# Mutating a nanobody against a head-to-tail stopper

A glycine, the first of three in a row, sits in a loop just after a pair of serines in the head-to-tail stopper from Sphingomonadaceae. This protein is our target, and the binder is a nanobody of 119 residues. Every complex described here is a computer model, and every binding outcome is a prediction drawn from such models.

Target sequence: MGTVYQQFASAVTTLYAGPLGGSFTLRRSSGGGYDANGDVVPVTTRDLRVRGVVKEKEFWNNGALLGVRTVAMLDNKHEPFPDDVLLVGQTSYTVDTVKAVAPNGIMVIRYEAVLK

Starting nanobody: EVQLVESGGGLVQPGGSLRLSCAASGFTIYYYSMSWVRQAPGKGLEWVSYIRRGDGETNYADSVKGRFTISRDNSKNTLYLQMNSLRAEDTASYYCARQRQSRNILDVWGQGTLVTVSS

This is the structural model for those sequences.
């Protein structure tokens, strides 16, 4: 028996696996940095499978519309990072910002990624 | 407004220690690889150390391995460079910089802090 937050994360995963969710590729650049000579270490990519939904979300402040952004609401299987590429069908998005949803401050139950 | 502000530089004798700080604002340091880069007077830029986004894996130039330690405090959104056993050749302006992984470039730089190692 898991914690309430583990049950929520499992429920989010189940919801996103259903007909309302989708399976997406999260393309991650890894490696990088510099070797001892100051030369750039090659960056490689890898693909991670995540599930979630993509939607338009209105952002408001004190009754004023700040804007509309495309947001991916993703399960907790793989944390998205800025500069990841999210492949949604034939559309390619770049992750701009990430919010981890962890109501107890410890256990992440899902991620919200603002796309660009 | 993305900003990096270094501090902690100064004059120190050989064999001494200094700790540099780099306060980040406008972004969450956890999500970006970060580097220290230095420039000795009259020389080009030299990469010193790097800490990887997320897991915090570190790497160092051979010239500083065993003497310098990069770290970060995510709760304070601050990067550090602990410099021990300082040598005259460590004299330089030290910059912290944020890396964009998809382009493998340093896109945001601080103003630098001067470290002078002199007897």
């Amino acid at each position: 028996m898991g914690t309430v937050y583990q049950q929520f994360a499992s429920a989010v995963t189940t919801l996103y696996a259903g007909p309302l969710g989708g399976s997406f590729t999260l393309r991650r650049s890894s490696g990088g940095g510099y070797d001892a000579n100051g030369d750039v270490v090659p960056v490689t990519t890898r693909d991670l499978r995540v599930r979630g939904v993509v939607k338009e979300k209105e952002f408001w402040n004190n009754g004023a519309l700040l804007g509309v952004r495309t947001v991916a609401m993703l399960d907790n299987k793989h944390e998205p990072f800025p500069d990841d590429v999210l492949l949604v069908g034939q559309t390619s998005y770049t992750v701009d910002t990430v919010k981890a949803v962890a109501p107890n401050g410890i256990m992440v139950i899902r991620y919200e990624a603002v796309l660009k | 407004e993305v900003q990096l502000v270094e501090s902690g530089g100064g004059l120190v004798q050989p064999g001494g220690s200094l700790r540099l700080s780099c306060a980040a604002s406008g972004f969450t340091i956890y999500y970006y690889s970060m580097s220290w880069v230095r420039q000795a007077p009259g020389k080009g830029l030299e990469w010193v150390s790097y800490i990887r986004r997320g897991d915090g894996e570190t790497n160092y130039a051979d010239s500083v391995k065993g003497r310098f330690t990069i770290s970060r405090d995510n709760s304070k959104n601050t990067l550090y460079l602990q410099m021990n056993s300082l040598r005259a050749e460590d004299t330089a302006s030290y910059y912290c910089a944020r890396q964009r992984q998809s382009r493998n470039i340093l896109d945001v730089w601080g103003q630098g802090t001067l470290v002078t190692v002199s007897s």

Residues are numbered sequentially along each chain, not by an antibody scheme. Each design mutates the best one so far, called the parent, and mutations always refer to the nanobody. The first parent has no reliable pose on the target.

## R53->K/N104->F

Following R53->K/N104->F, the nanobody is predicted to bind less tightly than the parent. Lysine keeps the positive charge in CDR2, while phenylalanine adds an aromatic ring to CDR3. Neither version docks convincingly, so contacts cannot explain the difference.

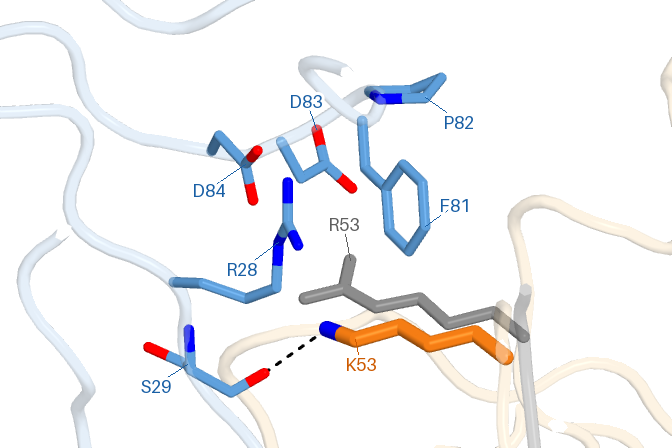
R53->K near target R28, F81 and D84, with the old side chain in gray, the new one in orange and target residues in blue. These views use one predicted model apiece and draw its polar contacts as dashes; the text follows the consensus of the predictions, so the two can differ.

## Y31->L/S102->Y

When Y31->L/S102->Y is introduced, the modelled complex is weaker. CDR1 loses an aromatic ring and CDR3 gains one, but the placement remains too uncertain to interpret.

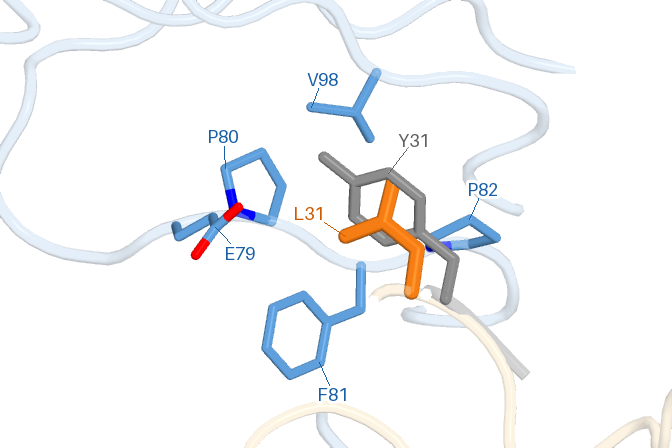
Y31->L with target E79, F81 and P82.

## Y31->K/Y32->M

In the calculations, Y31->K/Y32->M appears to compromise binding. Two neighboring CDR1 tyrosines become flexible chains, one charged and one nonpolar, and no dependable pose emerges.

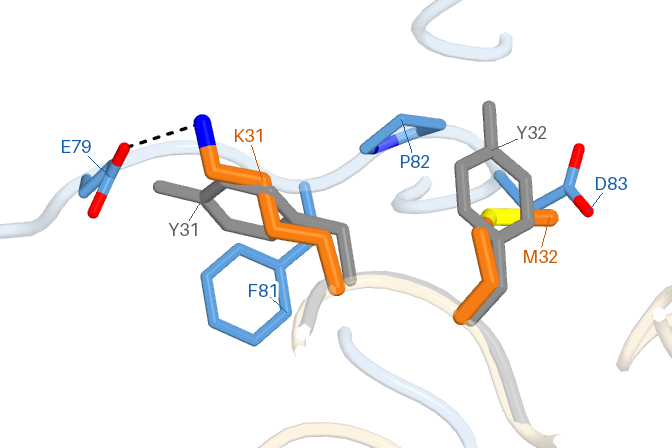
Y31->K/Y32->M near target E79, F81, P82 and D83, with the old binder laid onto the new pose.

## Y31->N/L106->A

Y31->N/L106->A weakens predicted binding. Both side chains shrink, in CDR1 and CDR3 respectively, and the nanobody still lacks a settled position.

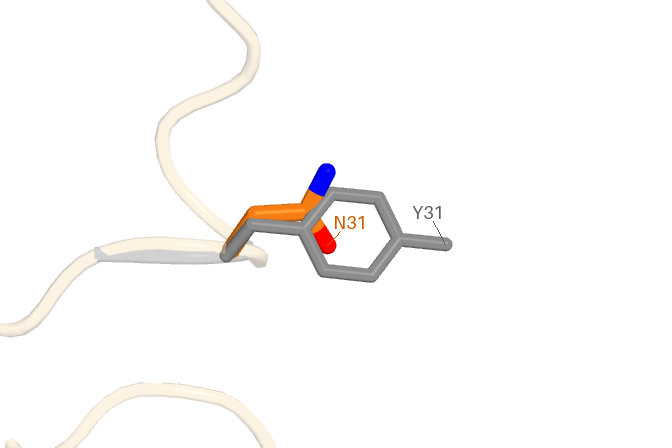
Y31->N, with the old binder laid onto the new pose and no target residue close enough to draw.

## R53->M/R100->T

Against the target, the R53->M/R100->T form is predicted to perform worse than the parent. It removes a positive charge from both CDR2 and CDR3, but without a trustworthy pose we cannot tell which loss matters.

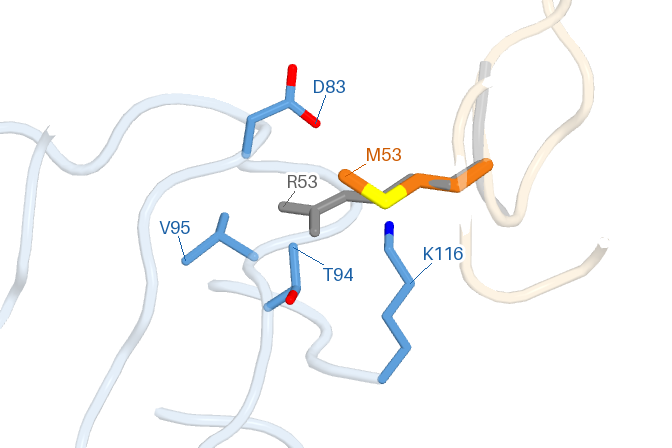
R53->M near target D83, T94, V95 and K116, with the old binder laid onto the new pose.

## G54->L/N104->L

Following G54->L/N104->L, the nanobody is expected to hold the target less tightly. Leucines replace a flexible CDR2 glycine and a polar CDR3 asparagine, and the added hydrophobic surface brings no defined interface.

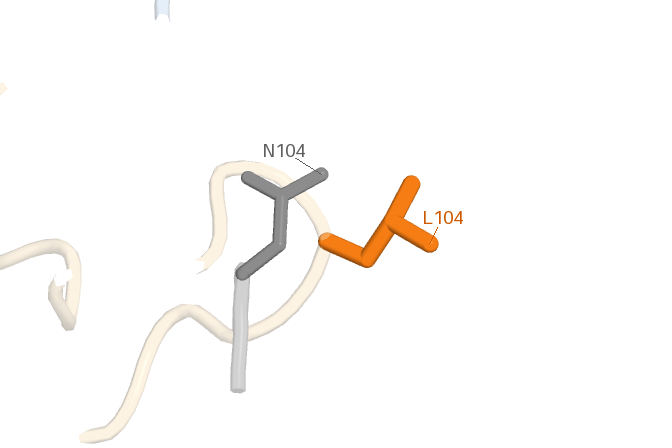
N104->L, with the old binder laid onto the new pose and no target residue within drawing range.

## Y31->V/R100->N

With Y31->V/R100->N in place, the computed complex is weaker. A short, branched side chain enters CDR1 and a neutral amide replaces a CDR3 charge. The docking stays unresolved.

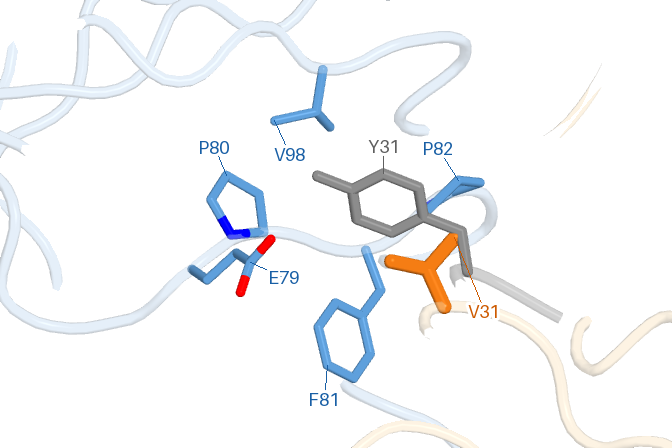
Y31->V with target E79, F81 and P82.

## Y31->F/S102->R

The models suggest that Y31->F/S102->R compromises binding. CDR1 loses only a hydroxyl, while CDR3 gains a long, charged side chain. Again there is no firm pose to interpret, and the starting sequence remains the parent.

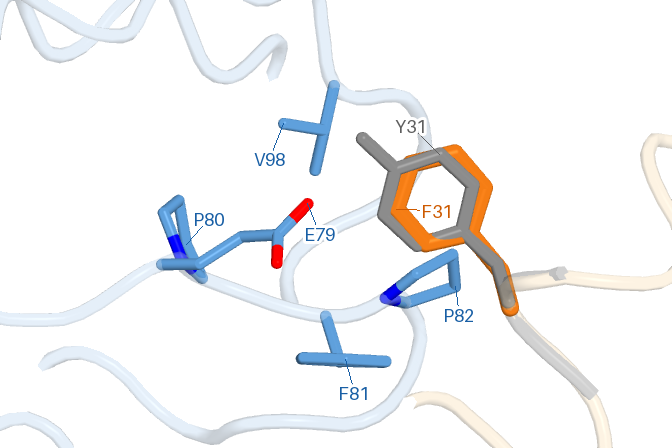
Y31->F with target E79, F81, P82 and V98.

## I105->K

I105->K improves predicted binding and becomes the parent. The model now has a pose that can be interpreted, yet K105 in CDR3 makes no consistent contact with the target. Replacing a hydrophobic side chain with a charged one may change how the loop sits, but the contacts do not explain the gain.

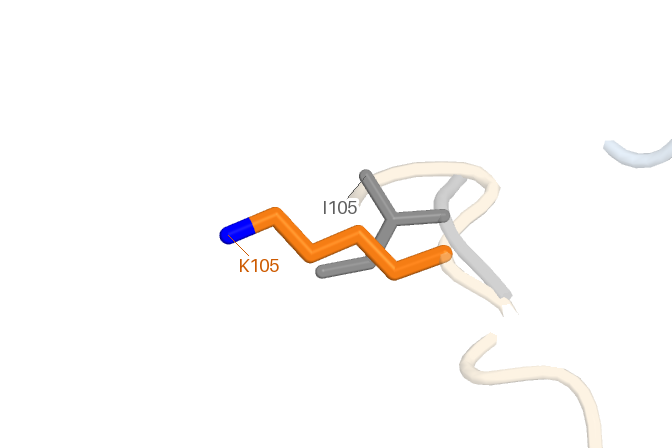
I105->K, with no target residue close enough to draw.

## S33->D/Q99->L

The S33->D/Q99->L form is predicted to outperform the parent, and both mutations are kept. In CDR1, S33 has no lasting contact, whereas D33 rests against target S30 and hydrogen-bonds to the backbone of target G31. In CDR3, Q99 only grazes target G32 and G33, whereas L99 packs against G31 and G32. Glycines leave their backbone accessible, which plausibly suits both a carboxylate seeking a hydrogen bond and a leucine lying close against the chain.

The pose also shifts. Nanobody R52 and Q101 now meet target S30, and nanobody S102 hydrogen-bonds to target D83. Nanobody Y30 gives up target E79, and nanobody Y31 leaves target V98. The gain belongs to the pair of mutations and cannot be divided between them.

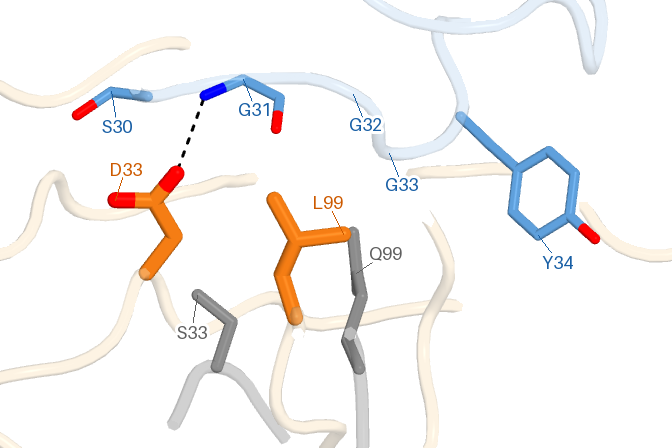
S33->D/Q99->L beside target S30, G31, G32, G33 and Y34.

## R53->F/L99->F

Following R53->F/L99->F, the nanobody is predicted to bind far less tightly, and its pose becomes unreliable. In the parent, R53 forms a salt bridge with target D84, hydrogen-bonds to the backbone of target S29 and P82, and lies against target F81, despite the like charge of target R28 nearby. Phenylalanine can supply none of these polar bonds. A ring at position 99 may also be too bulky for the space over the glycines, so either mutation could be responsible.

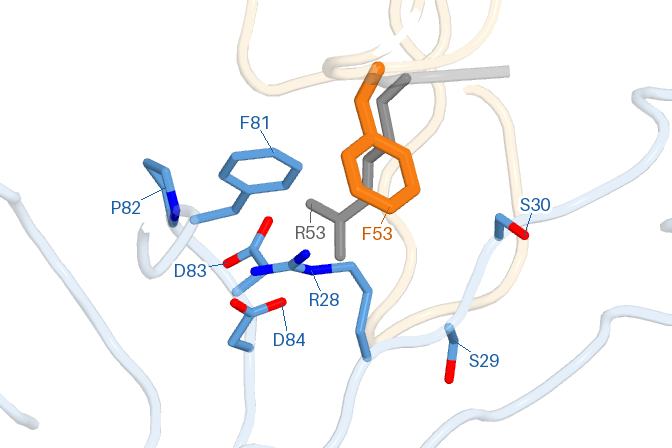
R53->F among target R28, S29, F81, P82 and D84.

## Y31->R

When Y31->R is introduced, the predicted complex is weaker. The parent's tyrosine hydrogen-bonds to target E79 and packs against E79, F81 and P82. Arginine forms a salt bridge with E79 and still touches F81 and P82, but no longer packs on the glutamate. The fit of the tyrosine ring seems to be worth more than an exposed charge pair, which must compete with water.

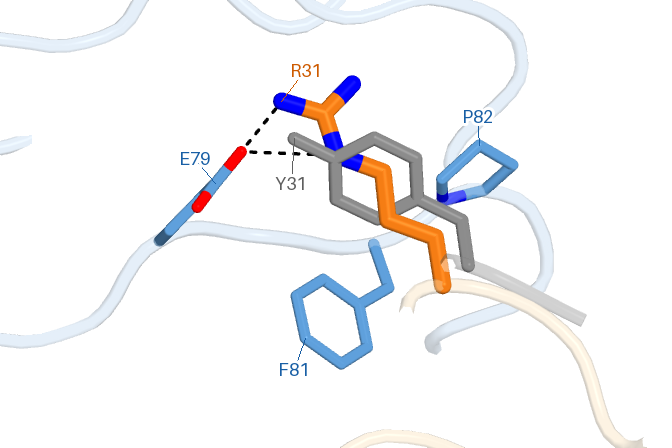
Y31->R beside target E79, F81 and P82.

## N104->G/L106->F

In the calculations, N104->G/L106->F appears to boost binding, and this design becomes the parent. Both positions lie in CDR3. N104 only brushes target G32 and V43, and G104 retains just the light touch on G32. L106 barely reaches target Y34, whereas F106 packs against target G33. A flat ring can lie well on glycine backbone, and G104 may help the loop accommodate it, although neither mutation is tested alone.

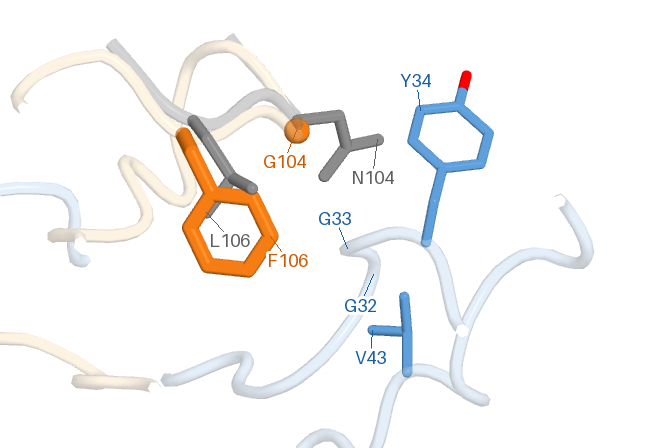
N104->G/L106->F near target G32, G33, Y34 and V43.

## Y50->F/Q101->Y

Y50->F/Q101->Y improves predicted binding, and the pair is carried forward. In CDR2, Y50 packs on target G31 and hydrogen-bonds to its backbone. F50 loses that bond but keeps the packing and extends it to target V41. In CDR3, Q101 packs on target S29, S30 and D83, hydrogen-bonding to the backbone of S30 and G31 and, through its own backbone, to D83. Y101 gives up those bonds and lies across S29, S30 and V43.

Elsewhere, nanobody S102 loses its backbone bond to target D83, while nanobody L99 reaches target V41. The framework joins in too: L45 makes a backbone-to-backbone hydrogen bond with target A36, and the backbone of W47 bonds to target D35. Covering the valines and engaging the framework apparently outweigh the lost hydrogen bonds.

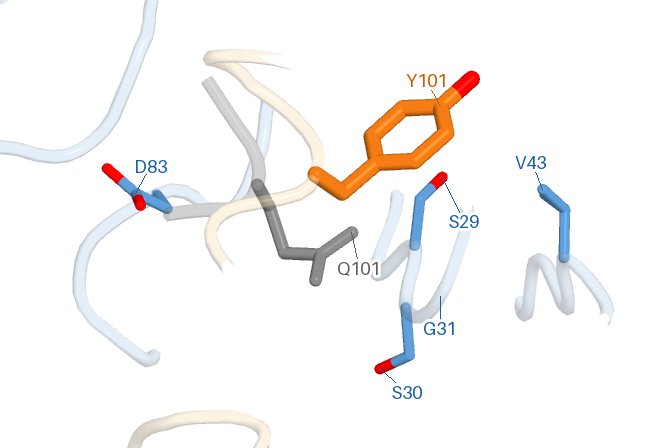
Q101->Y with target S29, S30, G31, V43 and D83.

## D33->E/R100->Y

Against the target, the D33->E/R100->Y form is predicted to perform far worse than the parent. The longer E33 still touches target S30 and bonds to the G31 backbone, but loses the aspartate's hydrogen bond to S30. Y100 keeps the packing against target D83 and turns an unfavorable approach to target K116 into a hydrogen bond, yet it forfeits the arginine's salt bridge with D83.

The pose shifts as well. The backbones of nanobody Y101 and S102 bond to target D83, and nanobody W47 meets target Y34. However, the framework hydrogen bonds to target A36 and D35 disappear, and nanobody F50 leaves target V41. The new contacts seem a poor exchange.

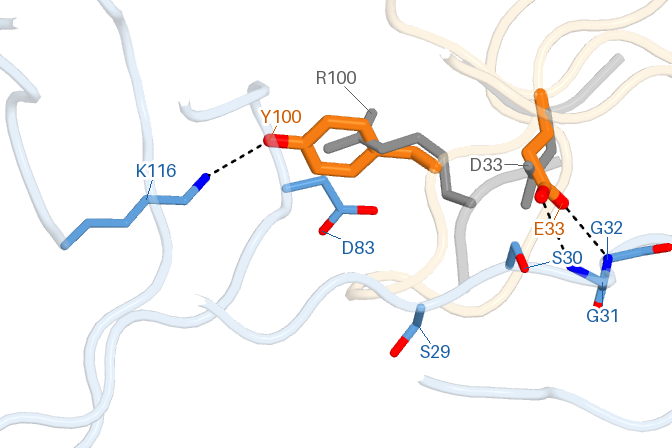
D33->E/R100->Y with target S30, G31, D83 and K116.

## R100->S

Following R100->S, the nanobody is expected to bind less tightly. Serine scarcely reaches target D83, so the arginine's packing and salt bridge are lost. Once more, the backbones of nanobody Y101 and S102 bond to D83 while the framework bonds to target A36 and D35 break, and nanobody W47 also leaves target V41. This single mutation suggests that R100 helps hold the whole nanobody in position, a benefit greater than any repulsion from target K116.

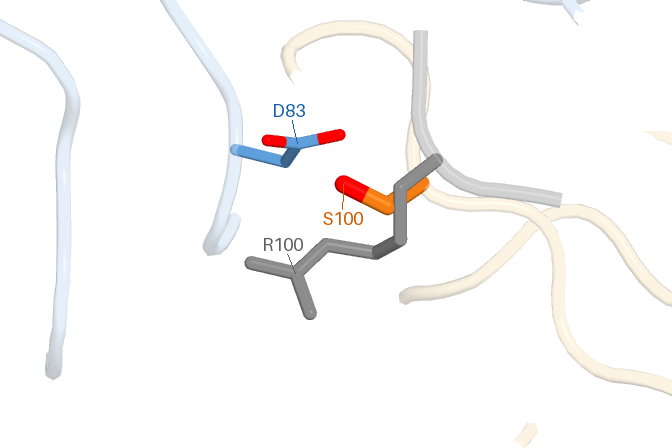
R100->S beside target D83.

## D33->H

When D33->H is introduced, the modelled complex is much weaker and has no reliable pose. The parent's aspartate hydrogen-bonds to target S30 and the G31 backbone, and histidine puts a bulkier, largely neutral ring in its place. Together with the design containing E33, this suggests that the position needs a short hydrogen-bond acceptor with the right reach.

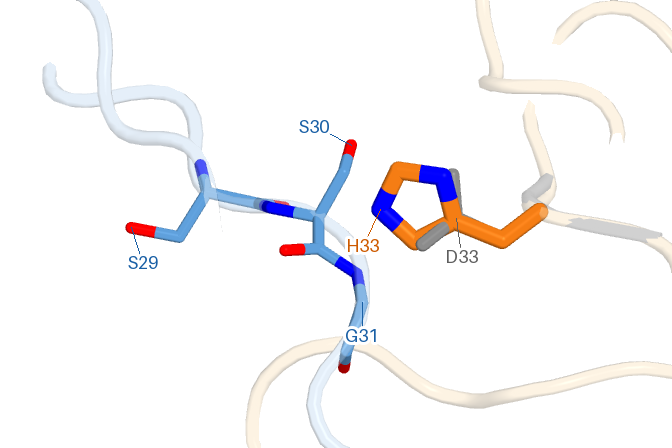
D33->H near target S29, S30 and G31, with the variant laid onto the parent's pose.

## R53->M/L99->T

The models indicate that R53->M/L99->T severely compromises binding, leaving no credible pose. Methionine is long and flexible like arginine, but cannot replace its salt bridge to target D84 or its bonds to the S29 and P82 backbone. Threonine offers less nonpolar surface than L99, which in the parent covers target G31, G33 and V41. The two losses cannot be separated, and the parent is retained.

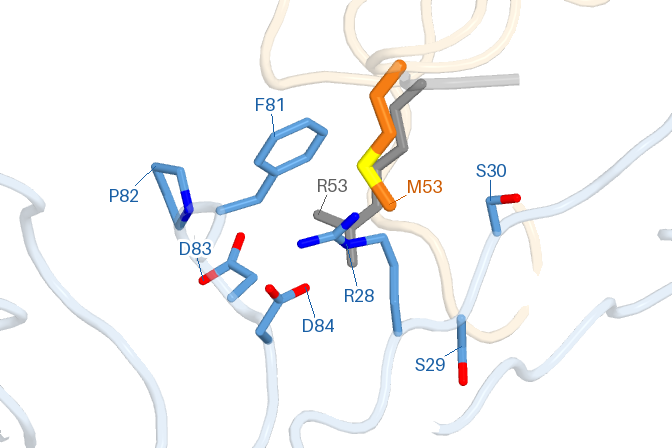
R53->M among target R28, S29, F81, P82 and D84.

## The resulting nanobody

The best design overall carries S33->D/Y50->F/Q99->L/Q101->Y/N104->G/I105->K/L106->F. It is predicted to bind far better than the starting nanobody, and its interface is modelled with confidence.

Final sequence: EVQLVESGGGLVQPGGSLRLSCAASGFTIYYYDMSWVRQAPGKGLEWVSFIRRGDGETNYADSVKGRFTISRDNSKNTLYLQMNSLRAEDTASYYCARLRYSRGKFDVWGQGTLVTVSS

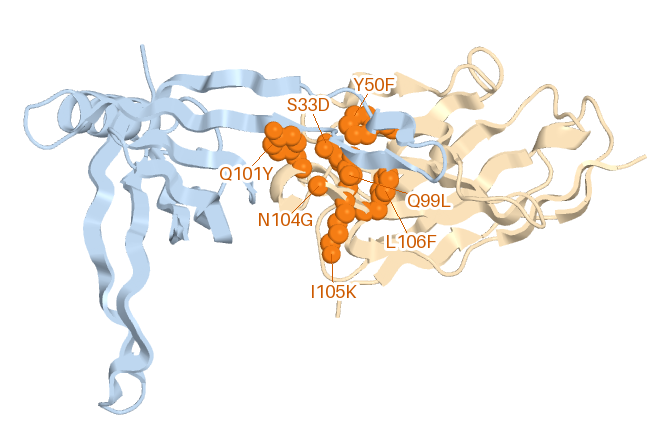
The whole final complex, with the target in pale blue, the nanobody in pale orange and the side chains that differ from the start as orange spheres.

## What the target wants from a binder

The predictions favor a binder that fits closely around the target's serine and glycine stretch, S29 to G33. A short aspartate at nanobody position 33 supplies hydrogen bonds, while F50, L99 and Y101 cover this stretch and target V41 and V43. Nanobody R52 adds packing on target S30 and a hydrogen bond to target T44, and framework residues L45 and W47 bond through their backbone to target A36 and D35. G104, K105 and F106 accompany predicted gains, but their roles are less clear.

Around target E79 to D84, the models favor arginine at nanobody positions 53 and 100, paired with D84 and D83 respectively, even with positive target residues nearby. Nanobody S102 also hydrogen-bonds to D83. Nanobody Y30 and Y31 pack against target F81, with Y31 reaching E79 and P82 as well.

The predictions argue against a larger side chain at position 33, replacing the tyrosine at 31, or removing the charge at 100. Changing R53 and L99 together is also costly, though their separate contributions remain unknown. A new salt bridge or hydrogen bond is not enough in these models if it comes at the expense of the surrounding fit.